Fitting a nanobody to a Yersinia tail fiber assembly protein

How does a binder hold a surface that is part loop and part helix, where oily side chains lie beside charges and exposed backbone? It has to cover the nonpolar atoms while leaving the polar ones either a partner or access to water. That is the problem at this site on a tail fiber assembly protein from Yersinia.

The target sequence is: MKGFEPSIPDTNGRPVWVNVPPPTPEQLAEIKAINMAQVKVDKSKLISDASDKVEILKDWIEAGQDKAAELKLWKSYRIALDDIDVSTAPDIEWPVAPQ

The starting nanobody is: EVQLQASGGGLVQAGGSLRLSCAASGRTSSIKGMAWFRQAPGKEREFVTAINLSGSSTSYTDSVKGRFTISRDNAKNTVYLEMNSLKPEDTAVYYCATTKRILSNLEYIAYFADYWGQGTQVTVSS

The two are predicted to dock like this:
Amino acid sequence: MKGFEPSIPDTNGRPVWVNVPPPTPEQLAEIKAINMAQVKVDKSKLISDASDKVEILKDWIEAGQDKAAELKLWKSYRIALDDIDVSTAPDIEWPVAPQ
Amino acid sequence: EVQLQASGGGLVQAGGSLRLSCAASGRTSSIKGMAWFRQAPGKEREFVTAINLSGSSTSYTDSVKGRFTISRDNAKNTVYLEMNSLKPEDTAVYYCATTKRILSNLEYIAYFADYWGQGTQVTVSS
Repeated sequence: MKGFEPSIPDTNGRPVWVNVPPPTPEQLAEIKAINMAQVKVDKSKLISDASDKVEILKDWIEAGQDKAAELKLWKSYRIALDDIDVSTAPDIEWPVAPQ
Repeated sequence: EVQLQASGGGLVQAGGSLRLSCAASGRTSSIKGMAWFRQAPGKEREFVTAINLSGSSTSYTDSVKGRFTISRDNAKNTVYLEMNSLKPEDTAVYYCATTKRILSNLEYIAYFADYWGQGTQVTVSS
């Protein structure tokens, strides 16, 4: 079965839809800003969650439990989160949280 | 990768009704909006309707307002298009598409669609 093909491109090779005018440059900037802002919120939430995990693991280690390896994984995960470039929104490769 | 399966097309007489489904599978957590498009024979493809996946916002092209309703099933990654009071002018192949972008104007899914489904034929006889 043949897949769907894009509409006829504009003079710059981008598709133009009959009943939807293309976004203006100002609207494109707004779309980028909204999506970057959402990534910032998501990143902040995940970093906060990872920080909570790190502190809990430190408490367990102080209480004599063998958690050093898990702590290292959560710290590495938090560093990977911090390194995320929000300007690549929405194409973000989110690191996978430790189990 | 997201795969989209559109279904529910068929032959119906003018004034009749059909319900289309678009089921998403794969990495569905990235989907922020879903939309229906259509292409009639000899015509350009056009935007029909869209919904954001919070379900709080919908958009419809003028020619279908009051006749078509887009909805979603939160328990499944499925979007529906209920088509009522069908006219011969609604005859087209209907396609569903998704976007990873949050869009304040949902019709802009036309320019930010990341995944497209196979079409489903809707034929409305006079």

Every gain, loss and unchanged result here, like every structure, is computed rather than measured. Each round alters the parent sequence, meaning the best nanobody so far, and is judged against it. Numbering runs sequentially along each chain, and CDR1 to CDR3 are the nanobody's variable loops.

What happens on changing arginine 101 to tyrosine in CDR3? The design is predicted to bind better and becomes the parent sequence. Both side chains rest against target Pro90, so the contacts alone do not explain the gain. An aromatic face may suit the proline ring better than a flexible, charged chain does.

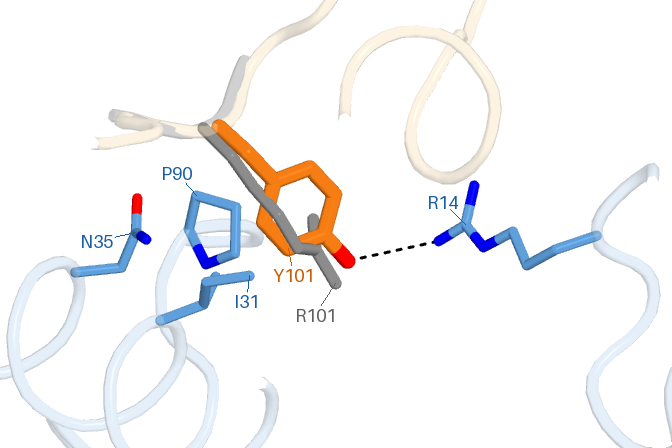
Arginine 101 to tyrosine, with the old side chain gray, the new one orange, and target residues including Asn35 and Pro90 blue. Throughout, dashed lines are the polar contacts of just the one model drawn; a bond that most other predictions lack is treated as absent in the text.

What about serine 104 to glycine with tyrosine 111 to leucine, both in CDR3? The pair is computed to be unfavorable and is dropped. Tyr111 lies against target Pro15, Trp17 and Val20 through Pro23, and hydrogen bonds to the Val20 backbone. Leucine meets only Val20, and the nanobody shifts. Ser104 has only faint contacts to lose, so the missing ring is the likelier cause, though the changes are not separated.

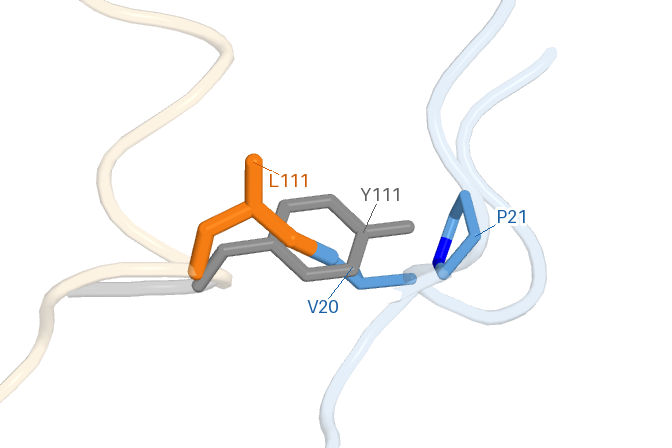
Tyrosine 111 to leucine near target Val20 and Pro21, with the old binder laid onto the new pose.

Does isoleucine 102 to leucine, in CDR3, matter? It is predicted to be harmless, and the parent sequence stays. Contact with target Ile34 goes, but the Gln38 contact remains, as does the hydrogen bond to Asn35, which uses the binder's backbone.

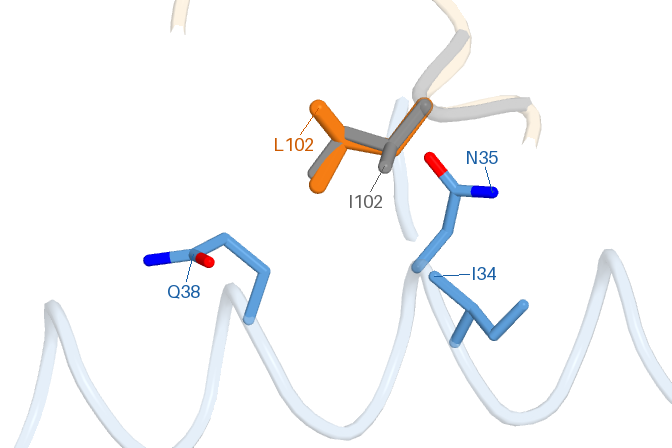
Isoleucine 102 to leucine beside target Ile34, Asn35 and Gln38.

How do serine 104 to proline and glutamate 107 to alanine fare together in CDR3? They are predicted to be advantageous, and both enter the parent sequence. Where serine only grazes target Glu30 and Ile34, proline settles against Glu30, Ile31 and Ile34 on the helix. Alanine keeps glutamate's contact with target Val20. Proline may stiffen the loop, and alanine removes a charge beside a nonpolar side chain, but neither can be credited alone.

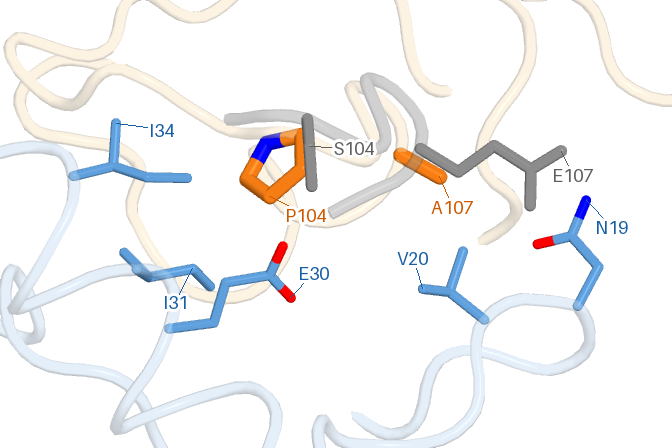
Serine 104 to proline and glutamate 107 to alanine, with target Val20, Glu30, Ile31 and Ile34.

What follows from tyrosine 101 to histidine? By the model, binding is about as likely as before, and tyrosine stays. Histidine also leans on target Pro90, consistent with either flat ring serving here.

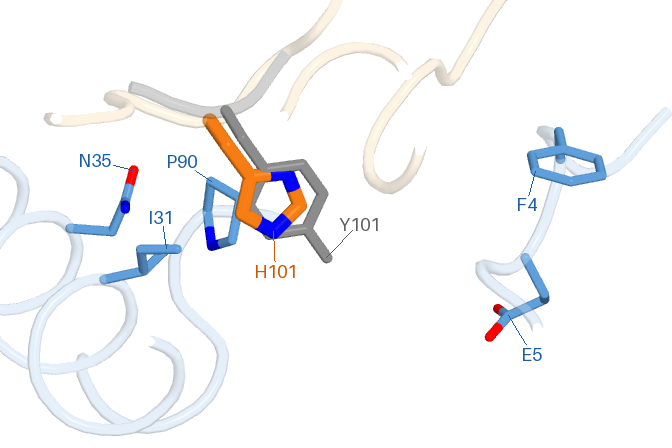
Tyrosine 101 to histidine near target Ile31, Asn35 and Pro90.

And tyrosine 115 to histidine, at the end of CDR3? This is computed to be neutral and is not kept. Neither residue makes lasting contact with the target.

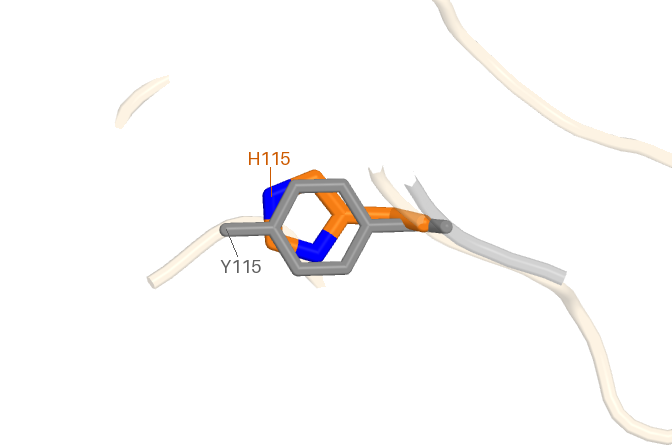
Tyrosine 115 to histidine, with no target residue close enough to draw.

What does leucine 53 to lysine in CDR2 do alongside phenylalanine 112 to leucine in CDR3? The pair is predicted to be tolerated, leaving the parent sequence as it is. Position 53 has no stable target contact either way. Phe112 sits against target Leu28 and Ile31, while the smaller leucine just brushes Ile31, apparently at little cost.

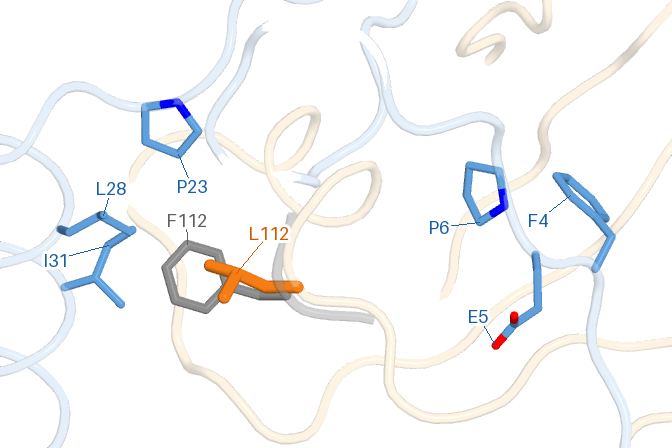
Phenylalanine 112 to leucine near target Pro23, Leu28 and Ile31.

What if a round combines tyrosine 111 to asparagine with alanine 113 to serine in CDR3? The design is predicted to bind worse and is set aside. Of tyrosine's target partners, Trp17 and Val20 through Pro23, the short, polar asparagine retains only Pro23, and the hydrogen bond disappears. Serine adds a glancing contact with target Ser7, and its share in the result is unknown.

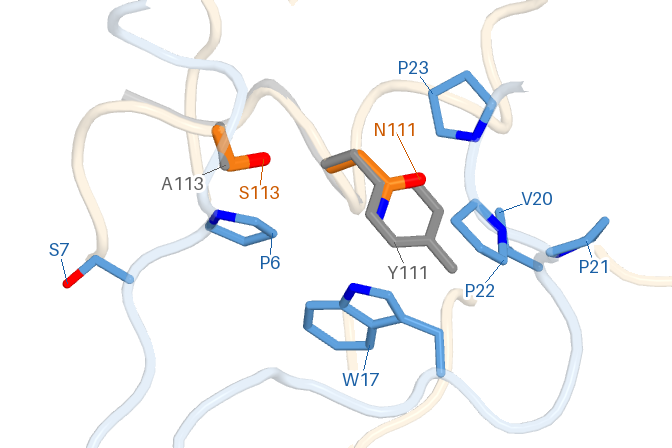
Tyrosine 111 to asparagine and alanine 113 to serine, with target Ser7, Trp17, Val20 and Pro23.

How does tyrosine 111 to isoleucine do alone? It is predicted to be harmful, so tyrosine remains. Isoleucine reaches only target Pro23, and the binder's framework residues Phe37 and Phe47 lose their respective contacts with target Trp17 and Val20. Being hydrophobic seems insufficient here.

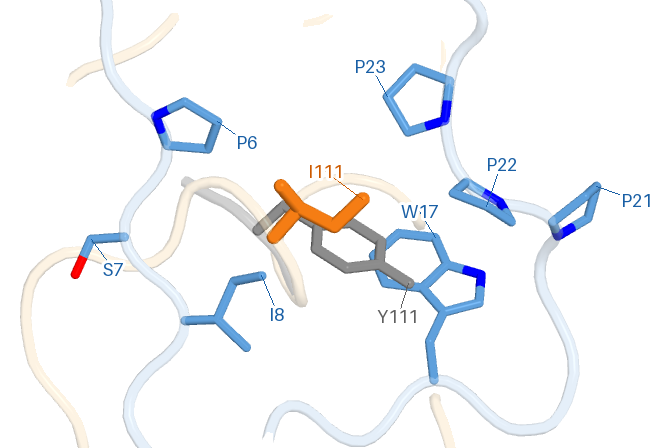
Tyrosine 111 to isoleucine beside target Trp17 and Pro21 through Pro23.

What of phenylalanine 112 to leucine by itself? Predicted binding is about level, and the change is not adopted. Leucine holds target Ile31 and gives up Leu28, suggesting that this helical patch does not require a ring.

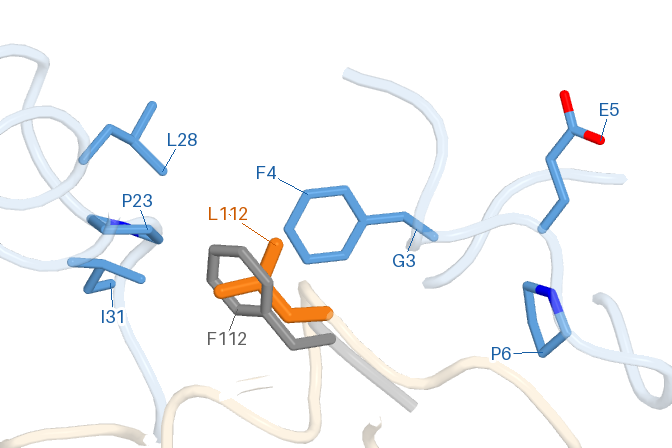
Phenylalanine 112 to leucine with target Phe4, Leu28 and Ile31.

What comes of tyrosine 111 to valine with alanine 113 to lysine? This design is far less likely to bind, by the model, and is discarded. Valine loses all of tyrosine's loop contacts and merely skims target Ile31, while lysine just reaches target Arg14, a like charge. The nanobody moves, and its Phe47 and Thr61 lose their hydrogen bonds to target Asn19. New contacts elsewhere apparently fail to compensate, and either change may contribute.

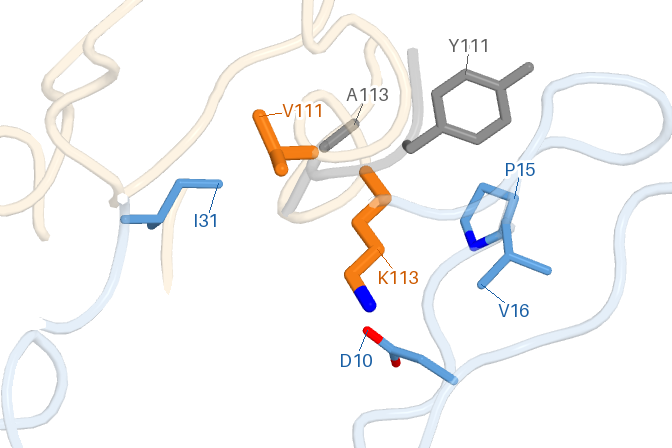
Tyrosine 111 to valine and alanine 113 to lysine near target Pro15, Val16 and Ile31, with the old binder laid onto the new pose.

Does lysine 32 to glutamine in CDR1, paired with phenylalanine 112 to leucine, make a difference? The combination is predicted to be harmless but is not carried forward. Neither residue at 32 engages the target steadily, and Leu112 keeps only a light touch on target Ile31.

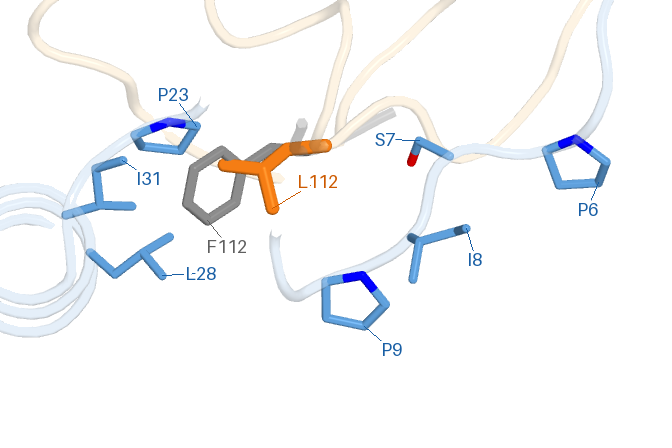
Phenylalanine 112 to leucine among target Pro6, Pro23, Leu28 and Ile31.

What is the effect of alanine 110 to valine in CDR3? It is predicted to be tolerated, and the parent sequence stands. Alanine lies against target Trp17 and makes a backbone hydrogen bond to it, whereas valine has no persistent contact. Binder Phe47 also loses contacts, while binder Phe112 gains target Pro23. The contacts do not readily explain the even result.

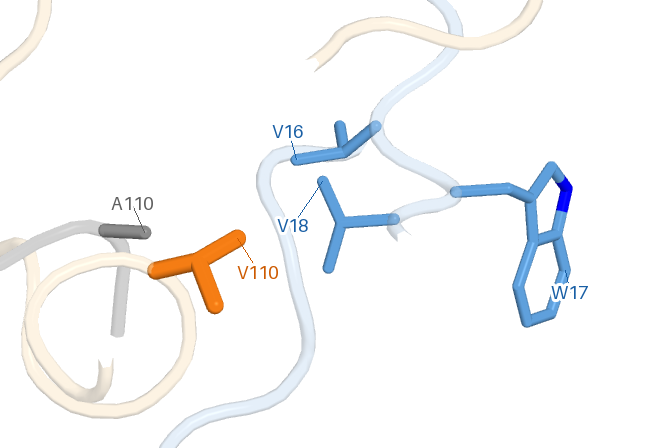
Alanine 110 to valine beside target Val16, Trp17 and Val18.

How about tyrosine 108 to isoleucine, also in CDR3? The change is computed to be neutral and is left out. Tyrosine contacts target Val20, Pro23 and Gln27, hydrogen bonding to the last, while isoleucine makes only glancing contacts. A residue that looks well connected can still be replaceable.

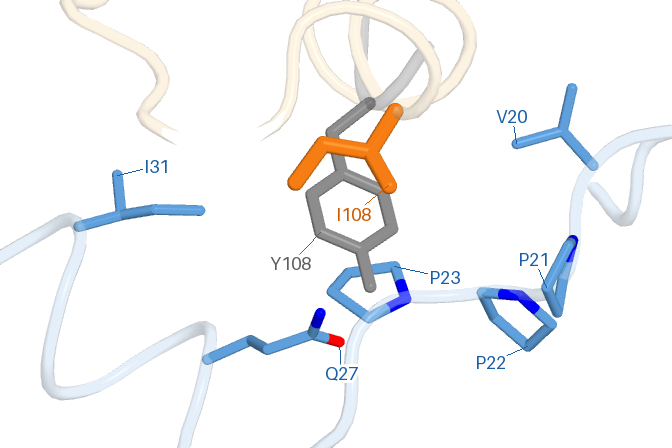
Tyrosine 108 to isoleucine near target Val20, Pro23 and Gln27.

Where does tyrosine 111 to lysine lead? It is predicted to be damaging and is rejected. Lysine keeps target Pro23 and hydrogen bonds to Gln27, but releases the rest of the loop. The nanobody repositions and loses framework hydrogen bonds to target Asn19. A long, thin chain seems a poor substitute for a broad ring.

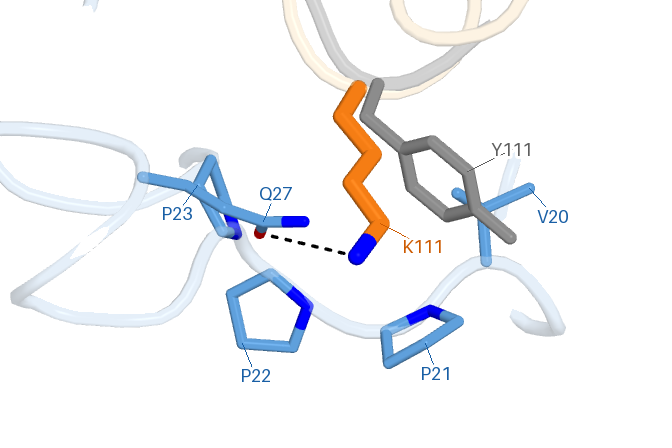
Tyrosine 111 to lysine near target Val20, Pro23 and Gln27, with the old binder laid onto the new pose.

And tyrosine 111 to glutamate? This design is predicted to bind worse, and the parent sequence is retained. Only target Pro23 stays in contact, and a charged carboxylate cannot donate a hydrogen bond as tyrosine can. With nonpolar, positive and negative replacements all falling short, the common cause is probably the lost ring and hydroxyl.

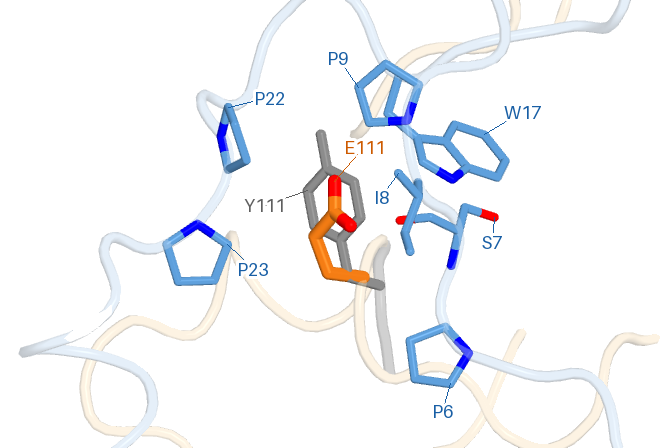
Tyrosine 111 to glutamate with target Trp17, Pro22 and Pro23.

What does tyrosine 115 to phenylalanine bring? Binding is about equally likely, by the model, so tyrosine stays. Without its hydroxyl the ring gains a contact with target Lys2, to no evident benefit.

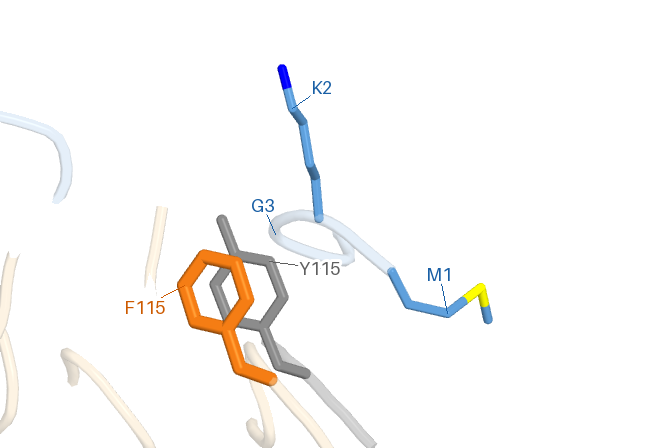
Tyrosine 115 to phenylalanine near target Met1, Lys2 and Gly3.

How does the design respond to alanine 110 to lysine? The change is computed to be unfavorable and is not kept. Lysine loses alanine's hold on target Trp17 and only grazes Val20. The nanobody shifts, and its Phe37 and Arg45 also leave Trp17. Since valine gives up alanine's contacts without penalty, lysine's length or charge, unsettling the framework, is the more plausible cause.

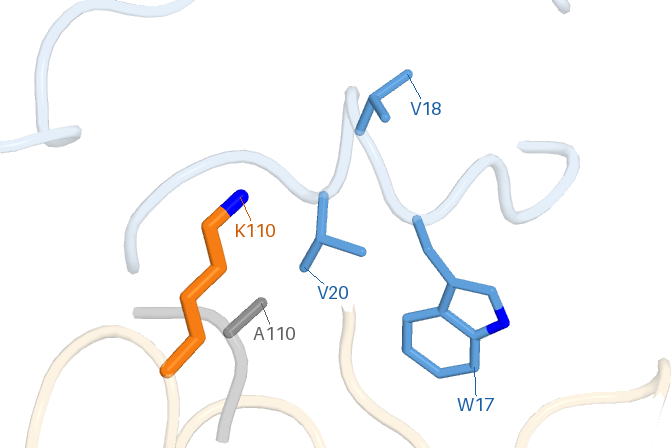
Alanine 110 to lysine beside target Trp17, Val18 and Val20.

Which design comes out best? It carries arginine 101 to tyrosine, serine 104 to proline and glutamate 107 to alanine. It is predicted to bind better than the start, with moderate confidence in its modelled interface.

Its sequence is: EVQLQASGGGLVQAGGSLRLSCAASGRTSSIKGMAWFRQAPGKEREFVTAINLSGSSTSYTDSVKGRFTISRDNAKNTVYLEMNSLKPEDTAVYYCATTKYILPNLAYIAYFADYWGQGTQVTVSS

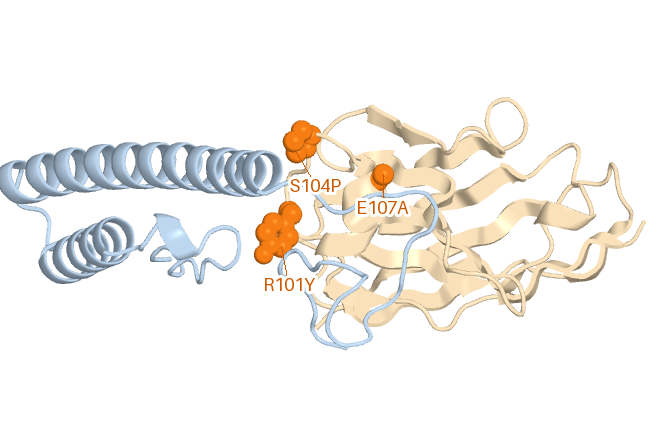
The whole complex, with the target pale blue, the binder pale orange, and side chains that differ from the start as orange spheres.

So what does this target want from a binder? Above all, the predictions favor tyrosine at binder position 111, spread across target Trp17 and Val20 through Pro23 and hydrogen bonded to the backbone. Framework Phe37, Arg45, Phe47, Thr61 and Trp116 grip the same target loop, and binder Lys100 pairs with target Asp91, though none of these is varied. The predictions also favor a ring at 101 against target Pro90 and, taken together, proline at 104 on the target helix and alanine at 107 beside target Val20.

Binder positions 102, 108 and 112 accept the nonpolar alternatives tried, and 115 accepts other rings. The predictions favor keeping 110 small and uncharged, avoiding lysine there, and avoiding aliphatic, short polar or charged side chains at 111.